The target is a glutaredoxin domain-containing protein from seed plants (Spermatophyta).

Target sequence: MGSMFSSPQFSKEQMEAALTKAKQIVSSNPVVVFSKTYCGYCTRVKKLLSQLGATFKVIELDRESDGDEVQAALLEWTKQRTVPNVFIGGEHVGGCDSVLEKHQQGKLLPMLKDAAAIPNNPAKV

Starting nanobody, numbered sequentially along the chain: QVQLVESGGGLVQAGGSLRLSCVVSGSDISKYMLGWYRQAPGKQRELVAAIDPRDELDYVDSVKGRFTISKDNAKKTVYLQMNSLKPEDTADYFCNLQSESDGDYNVWGQGTQVTVSS

Folding the sequences together gives this model.
């Protein structure tokens, strides 16, 4: 049984399966953060989202048996290899810098509300 | 080859202070996120504090107001000033250097033990 980590990095079947999985997770959750447990920028993003009261799904790629495949699929899909890799309302937002920029511009909270990631509570806006 | 060497750990009484240092060789540090992580026996390694290229800081809630991360780019050194130490701060402390643009690039030090006695 040959290794799938040489050339190409993963088989067509592995890449298709990982991409399908990533898209299903993204479509099924208001916010998805693809992350790694030791990543400082990932922690920063997760903390911001939590402070805003958002519901978000975290996928820790370093804890998933297919984490490398999913990360490769995310690169192909979004052109972003890095973590955190953030989706809101099914749309790719980007990494830590992109999320923080949206927040600084006052756009992040409306995006989260539009995706139904935050309860409609005017006292928290 | 980038290497990180921690120092400053040891045994200290509760309420005391320690200053950890991490010297980086083989690279400048100005473009990386530098951080301190800790791992107590039987627990997962957790972020304690981080400082990024723009000097933005992150702390775990349990150390806010007690610990201060800082760096000196010229000396290629990152510090963790640890005040008002508690027994639950007992752990191995690890220095880490991470690239913002590559989630796979990170470098760890070998760790320095901090033991806080009551």
């Amino acid at each position: 049984m040959g290794s799938m980590f040489s050339s190409p990095q993963f088989s067509k079947e592995q890449m298709e399966a990982a991409l399908t999985k990533a898209k299903q997770i993204v479509s099924s959750n208001p916010v998805v953060v693809f992350s790694k447990t030791y990543c400082g920028y990932c922690t920063r993003v997760k903390k911001l989202l939590s402070q805003l009261g958002a519901t978000f799904k975290v996928i820790e790629l370093d804890r998933e048996s297919d984490g490398d495949e999913v990360q490769a699929a995310l690169l192909e899909w979004t052109k972003q290899r890095t973590v955190p890799n953030v989706f809101i309302g099914g749309e790719h937002v980007g990494g830590c810098d992109s999320v923080l920029e949206k927040h600084q511009q006052g756009k992040l909270l409306p995006m989260l509300k539009d995706a139904a990631a935050i309860p409609n509570n005017p006292a928290k806006v | 080859q980038v290497q990180l060497v921690e120092s400053g750990g040891g045994l200290v009484q509760a309420g005391g202070s320690l200053r950890l240092s991490c010297v980086v060789s083989g690279s400048d540090i100005s473009k990386y996120m530098l951080g301190w992580y800790r791992q107590a026996p039987g627990k997962q390694r957790e972020l304690v504090a981080a400082i990024d290229p723009r000097d933005e800081l992150d702390y775990v809630d349990s150390v806010k107001g007690r610990f201060t991360i800082s760096k000196d780019n010229a000396k290629k050194t990152v510090y963790l000033q640890m005040n008002s130490l508690k027994p639950e701060d007992t752990a191995d402390y690890f220095c880490n250097l991470q690239s913002e643009s590559d989630g796979d690039y990170n470098v760890w030090g070998q760790g320095t033990q901090v033991t806080v006695s009551s």

All structures and effects on binding are computed predictions, not measurements.

## Trial 1: R54Y and E100Y

R54Y in CDR2 and E100Y in CDR3 are together predicted to be severely damaging. In the starting design, which is the first baseline, binder R54 forms a salt bridge with target D97 but lies near the positive target R44. Binder E100 rests against target Y41, close to the negative D97. Tyrosines remove both repulsions along with the salt bridge, but the mutant cannot be placed reliably on the target, so the cause is unclear. Neither mutation is kept.

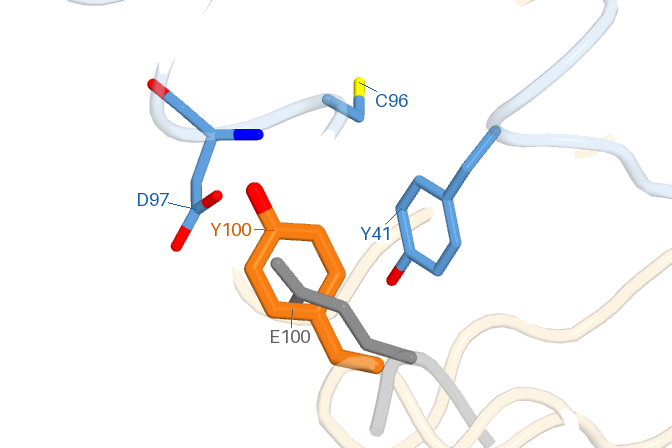
E100Y with target Y41, C96 and D97, showing the old side chain in gray, the new one in orange and target residues in blue. In every panel, a dashed line is a polar contact in that particular model; a bond that most other predictions lack is treated as absent in the text.

## Trial 2: D102A

The CDR3 mutation D102A is predicted to be tolerated. Binder D102 forms a salt bridge with target R81, whereas alanine lies against target C39. Binder D104 also loses its bridge to target K36. The new nonpolar contact may offset the lost charge pairs. With no clear gain, the baseline stays.

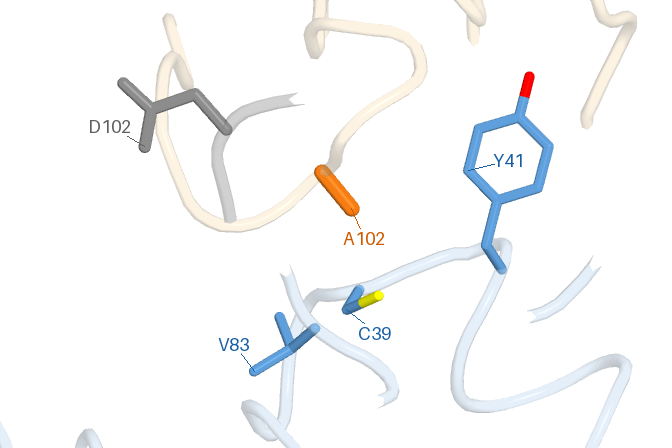
D102A with target C39, Y41 and V83, the old binder superimposed on the new pose.

## Trial 3: D52E, E100W and G103A

Combining D52E in CDR2 with E100W and G103A in CDR3 gives a far poorer predicted binder. In the baseline, binder D52 and E100 both touch target Y41, and D52 pairs with target R44. Binder G103 only grazes target R81, T82 and V83. All three replacements are larger and might crowd the interface, but no dependable pose emerges to show this. They are discarded.

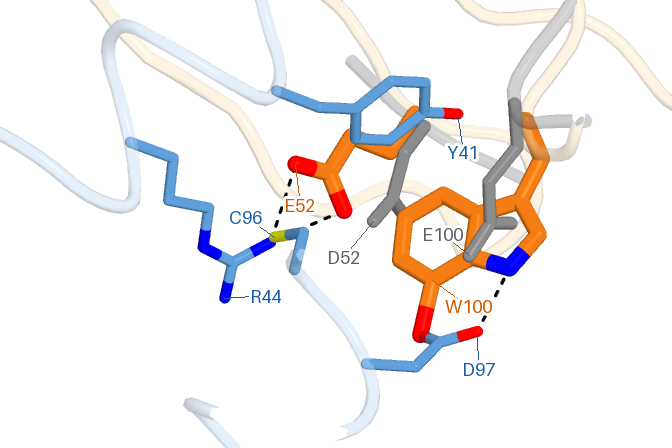
E100W and D52E with target Y41, R44, C96 and D97.

## Trial 4: M33F and D58N

With M33F in CDR1 and D58N in CDR2, the modelled interface deteriorates sharply. Binder M33 fits against the helical target residues G40 and Y41, while binder D58 forms a salt bridge with target R44. A rigid ring may fit less well than flexible methionine, and neutral asparagine cannot preserve the charge pair. The mutant's placement is too uncertain to separate these effects, and the baseline stands.

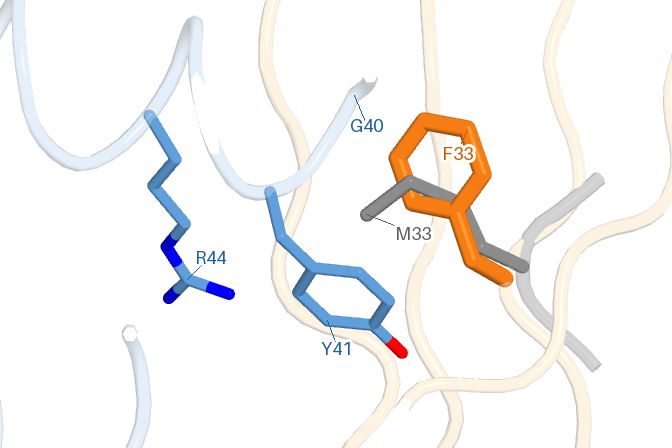
M33F with target G40, Y41 and R44.

## Trial 5: E56V and N106G

E56V in CDR2 and N106G in CDR3 are together predicted to be advantageous. Binder position 56 exchanges a salt bridge with target R44 for packing against the same residue. With binder D52 and D58 nearby, a third acid may be dispensable, and valine suits the hydrocarbon part of arginine.

Glycine gives up the contact that binder N106 makes with target Y38, but neighbouring binder Y105 now meets that ring and hydrogen-bonds to target D62. Binder D104 loses its bridge to target K36. Either mutation could account for the gain, and both enter the baseline.

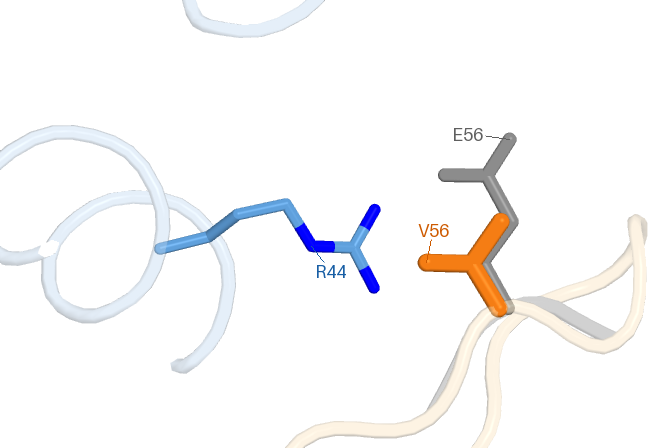
E56V with target R44.

## Trial 6: S99D

S99D in CDR3 yields a better predicted binder. The serine only brushes target Y41, and the aspartate has no consistent target partner. Elsewhere, binder D52 recovers the packing against target Y41 seen in the starting design. The benefit may therefore be indirect, perhaps through the shape of the loop. S99D is carried forward.

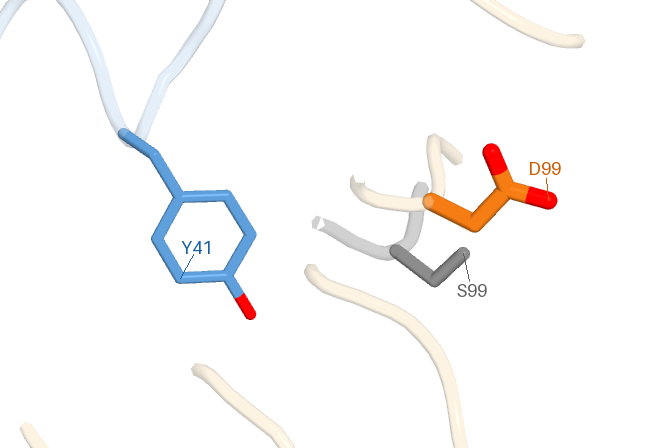
S99D with target Y41.

## Trial 7: E100F, D102A and G106N

The CDR3 combination E100F, D102A and G106N leaves predicted binding about level. Binder position 100 leaves target Y41 and the like charge of D97, and its new ring settles against target Y38, C39 and V83. Binder N106 regains target Y38, and binder D104 again pairs with target K36.

Against this, D102A removes a salt bridge to target R81 and backbone hydrogen bonds with target K36 and Q71, while binder R54 approaches the positive target R44. Gains and losses may cancel, and the baseline is unchanged.

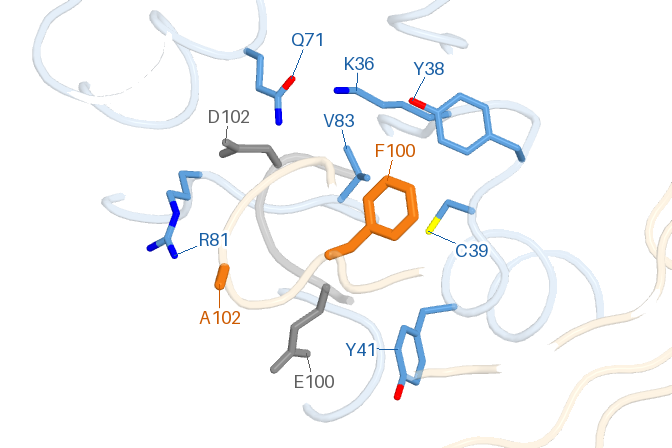
E100F and D102A with target K36, Y38, C39, Y41, Q71, R81 and V83.

## Trial 8: D58E and D102G

D58E in CDR2 with D102G in CDR3 is predicted to be strongly damaging. The longer binder E58 forms salt bridges with both target R44 and K47, but loses the packing against R44. Binder G102 gives up the contacts with target K36, Q71 and R81, and merely skims C39, Y41 and V83. Glycine may loosen the loop, or glutamate may fit the target helix poorly. Neither is tested alone, and both are dropped.

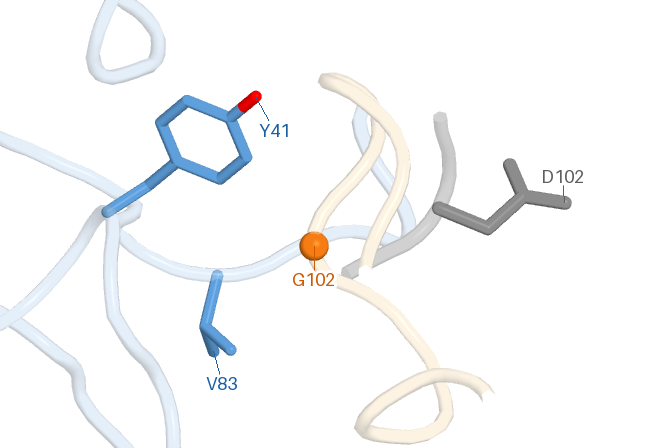
D102G with target Y41 and V83, the old binder superimposed on the new pose.

## Trial 9: E100F

On its own, E100F makes a poorer predicted binder. The ring keeps contact with target Y41, adds C39 and removes the negative charge near target D97, which gains a salt bridge with binder R54. These changes look favorable and do not explain the result. The ring does sit differently than in trial 7, where it reaches target V83. The baseline retains E100.

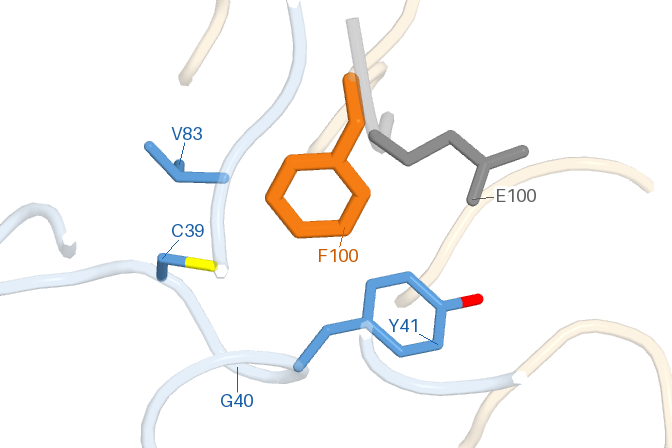
E100F with target C39, G40, Y41 and V83.

## Trial 10: D102A

Applied to the current baseline, D102A is predicted to be tolerated once more. Binder position 102 loses its contacts with target K36, Q71 and R81. Meanwhile, binder Y105 gains packing against target V83 and a hydrogen bond to its backbone, and binder E100 no longer lies near target D97. The loop appears able to compensate by rearranging. The mutation is not adopted.

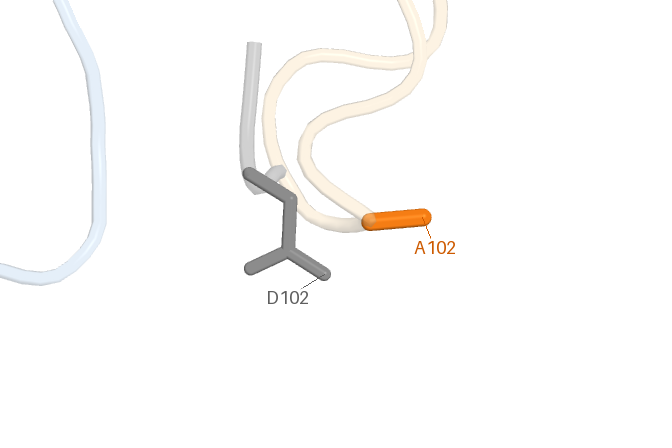
D102A, the old binder superimposed on the new pose, with no target residue near enough to draw.

## Trial 11: L57T, D99S and G106N

When L57T in CDR2 accompanies the CDR3 reversions D99S and G106N, the modelled interface deteriorates. Binder positions 57 and 99 have no lasting target contact before or after. Binder N106 regains target Y38, and binder D104 bridges to target K36, so the contacts offer no explanation. Undoing S99D, advantageous in trial 6, is a plausible cause, although it is not isolated here. The baseline stays.

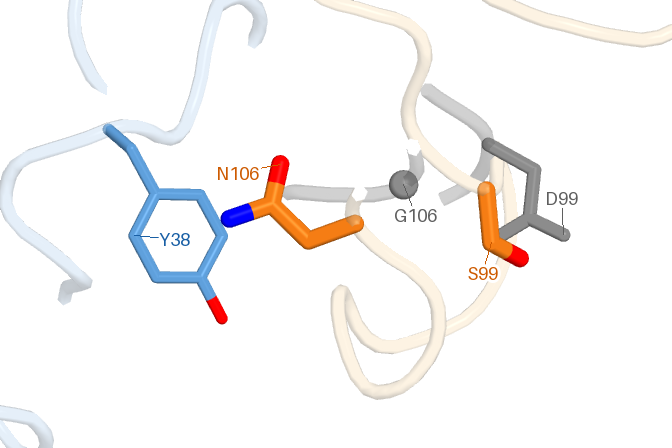
G106N and D99S with target Y38.

## Trial 12: Y105F

Y105F in CDR3 makes little difference to predicted binding. Binder Y105 lies against target K36 and Y38 and hydrogen-bonds to target D62 and the backbone of T37. Phenylalanine lacks the hydroxyl and maintains none of these contacts, while binder R54 gains a salt bridge with target D97. The tyrosine's contacts may contribute little, or the new bridge may compensate. Y105 remains in the baseline.

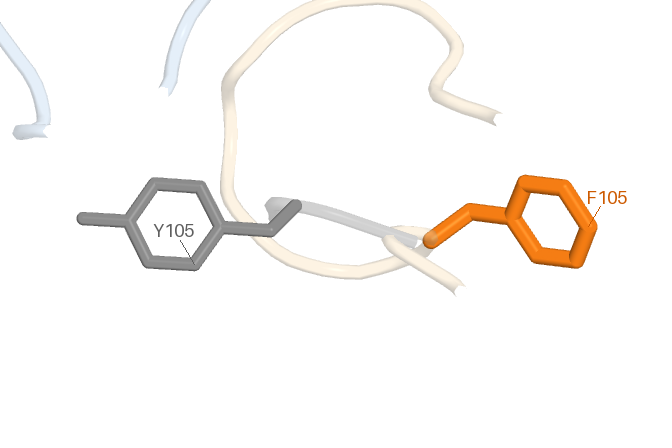
Y105F, the old binder superimposed on the new pose, with no target residue near enough to draw.

## Trial 13: E100F, G103F and G106N

With E100F, G103F and G106N together in CDR3, the modelled interface improves. Binder F100 lies against target K36, C39 and V83, whereas the glutamate sits by target Y41 and D97. Binder F103 only grazes target R81, much as the glycine grazes K36 and V83, and binder position 106 still has no stable partner. Binder D104 gains packing and a salt bridge with target K36.

Cysteine, valine and the hydrocarbon stem of lysine offer a suitable surface for an aromatic ring. Since E100F alone is predicted to be damaging, its companions may reshape the loop so that the ring fits. All three mutations enter the baseline.

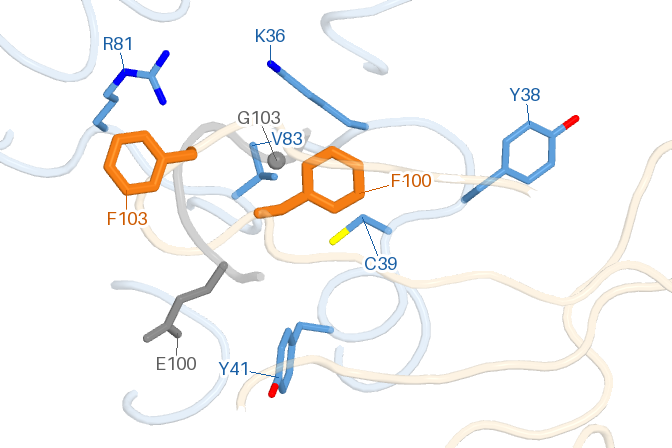
E100F and G103F with target K36, Y38, C39, Y41, R81 and V83.

## Trial 14: S101G and D102N

The adjacent CDR3 mutations S101G and D102N are predicted to be tolerated. Binder position 101 brushes target T82 with either residue, and position 102 loses only a faint contact with target R81. Both appear peripheral in this loop arrangement. Neither mutation is kept.

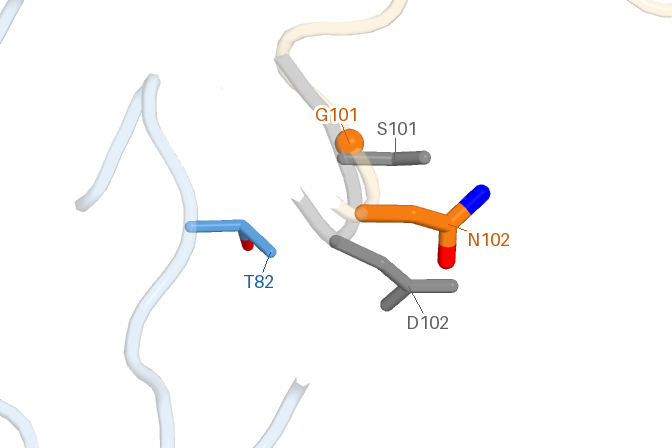
D102N and S101G with target T82.

## Trial 15: M33F

M33F alone in CDR1 produces a far poorer predicted binder. Like methionine, the ring touches target G40 and Y41, but packing is lost elsewhere: binder R45 with target Y38, binder Q98 with target C39, and binder F100 with target K36. The bulkier side chain may hold the surfaces apart, which could also contribute to the result of trial 4. M33 is retained.

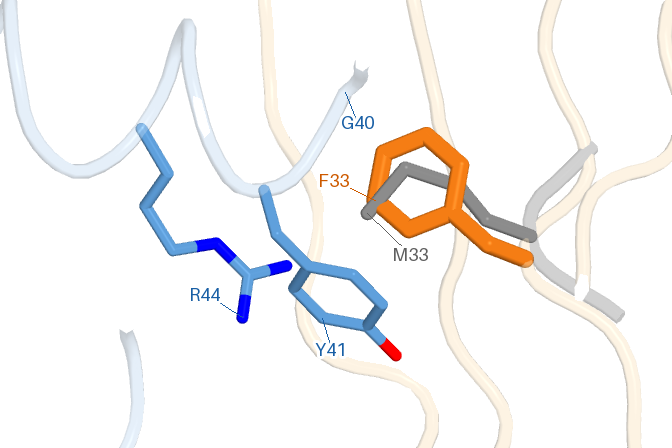
M33F with target G40, Y41 and R44.

## The final design

The best design is the baseline from trial 13, a far better predicted binder than the start, with a confidently modelled interface. It carries E56V, S99D, E100F and G103F, and position 106 has returned to asparagine.

Final sequence: QVQLVESGGGLVQAGGSLRLSCVVSGSDISKYMLGWYRQAPGKQRELVAAIDPRDVLDYVDSVKGRFTISKDNAKKTVYLQMNSLKPEDTADYFCNLQDFSDFDYNVWGQGTQVTVSS

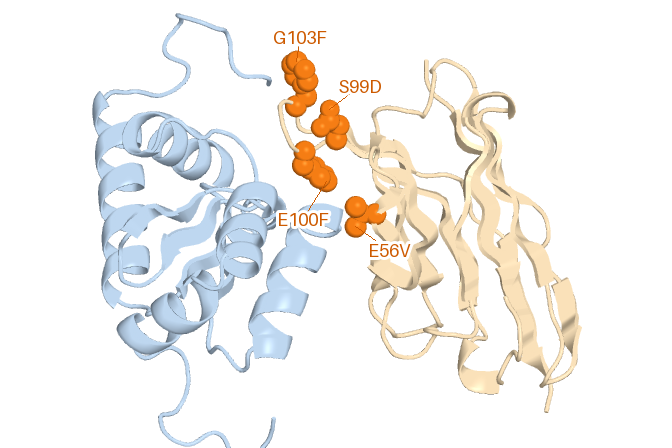
The final complex, with the target in pale blue, the binder in pale orange and side chains that differ from the start as orange spheres.

## What the target wants from a binder

Along the target helix, the predictions favor flexible binder M33 against target G40 and Y41, and the short acids D52 and D58 with nonpolar V56 around target R44. Several untested positions also support the modelled interface. Binder Y37, R45 and W108 surround target Y38, binder L47 meets target T43, and binder Y59 and D61 engage target K47. Binder Q98 hydrogen-bonds to the target backbone at Y38 and G40.

In CDR3, the predictions favor aspartate at 99, despite its lack of a target partner, and phenylalanine at 100 when accompanied by F103 and N106. This arrangement places the ring against target K36, C39 and V83 and pairs binder D104 with target K36. Binder positions 101, 102 and 105 accept some substitutions.

The predictions argue against phenylalanine at binder position 33 and against E100F alone. They also disfavor the combinations that alter binder D52 or D58 or put tyrosine or tryptophan at 100, although the individual causes remain unresolved.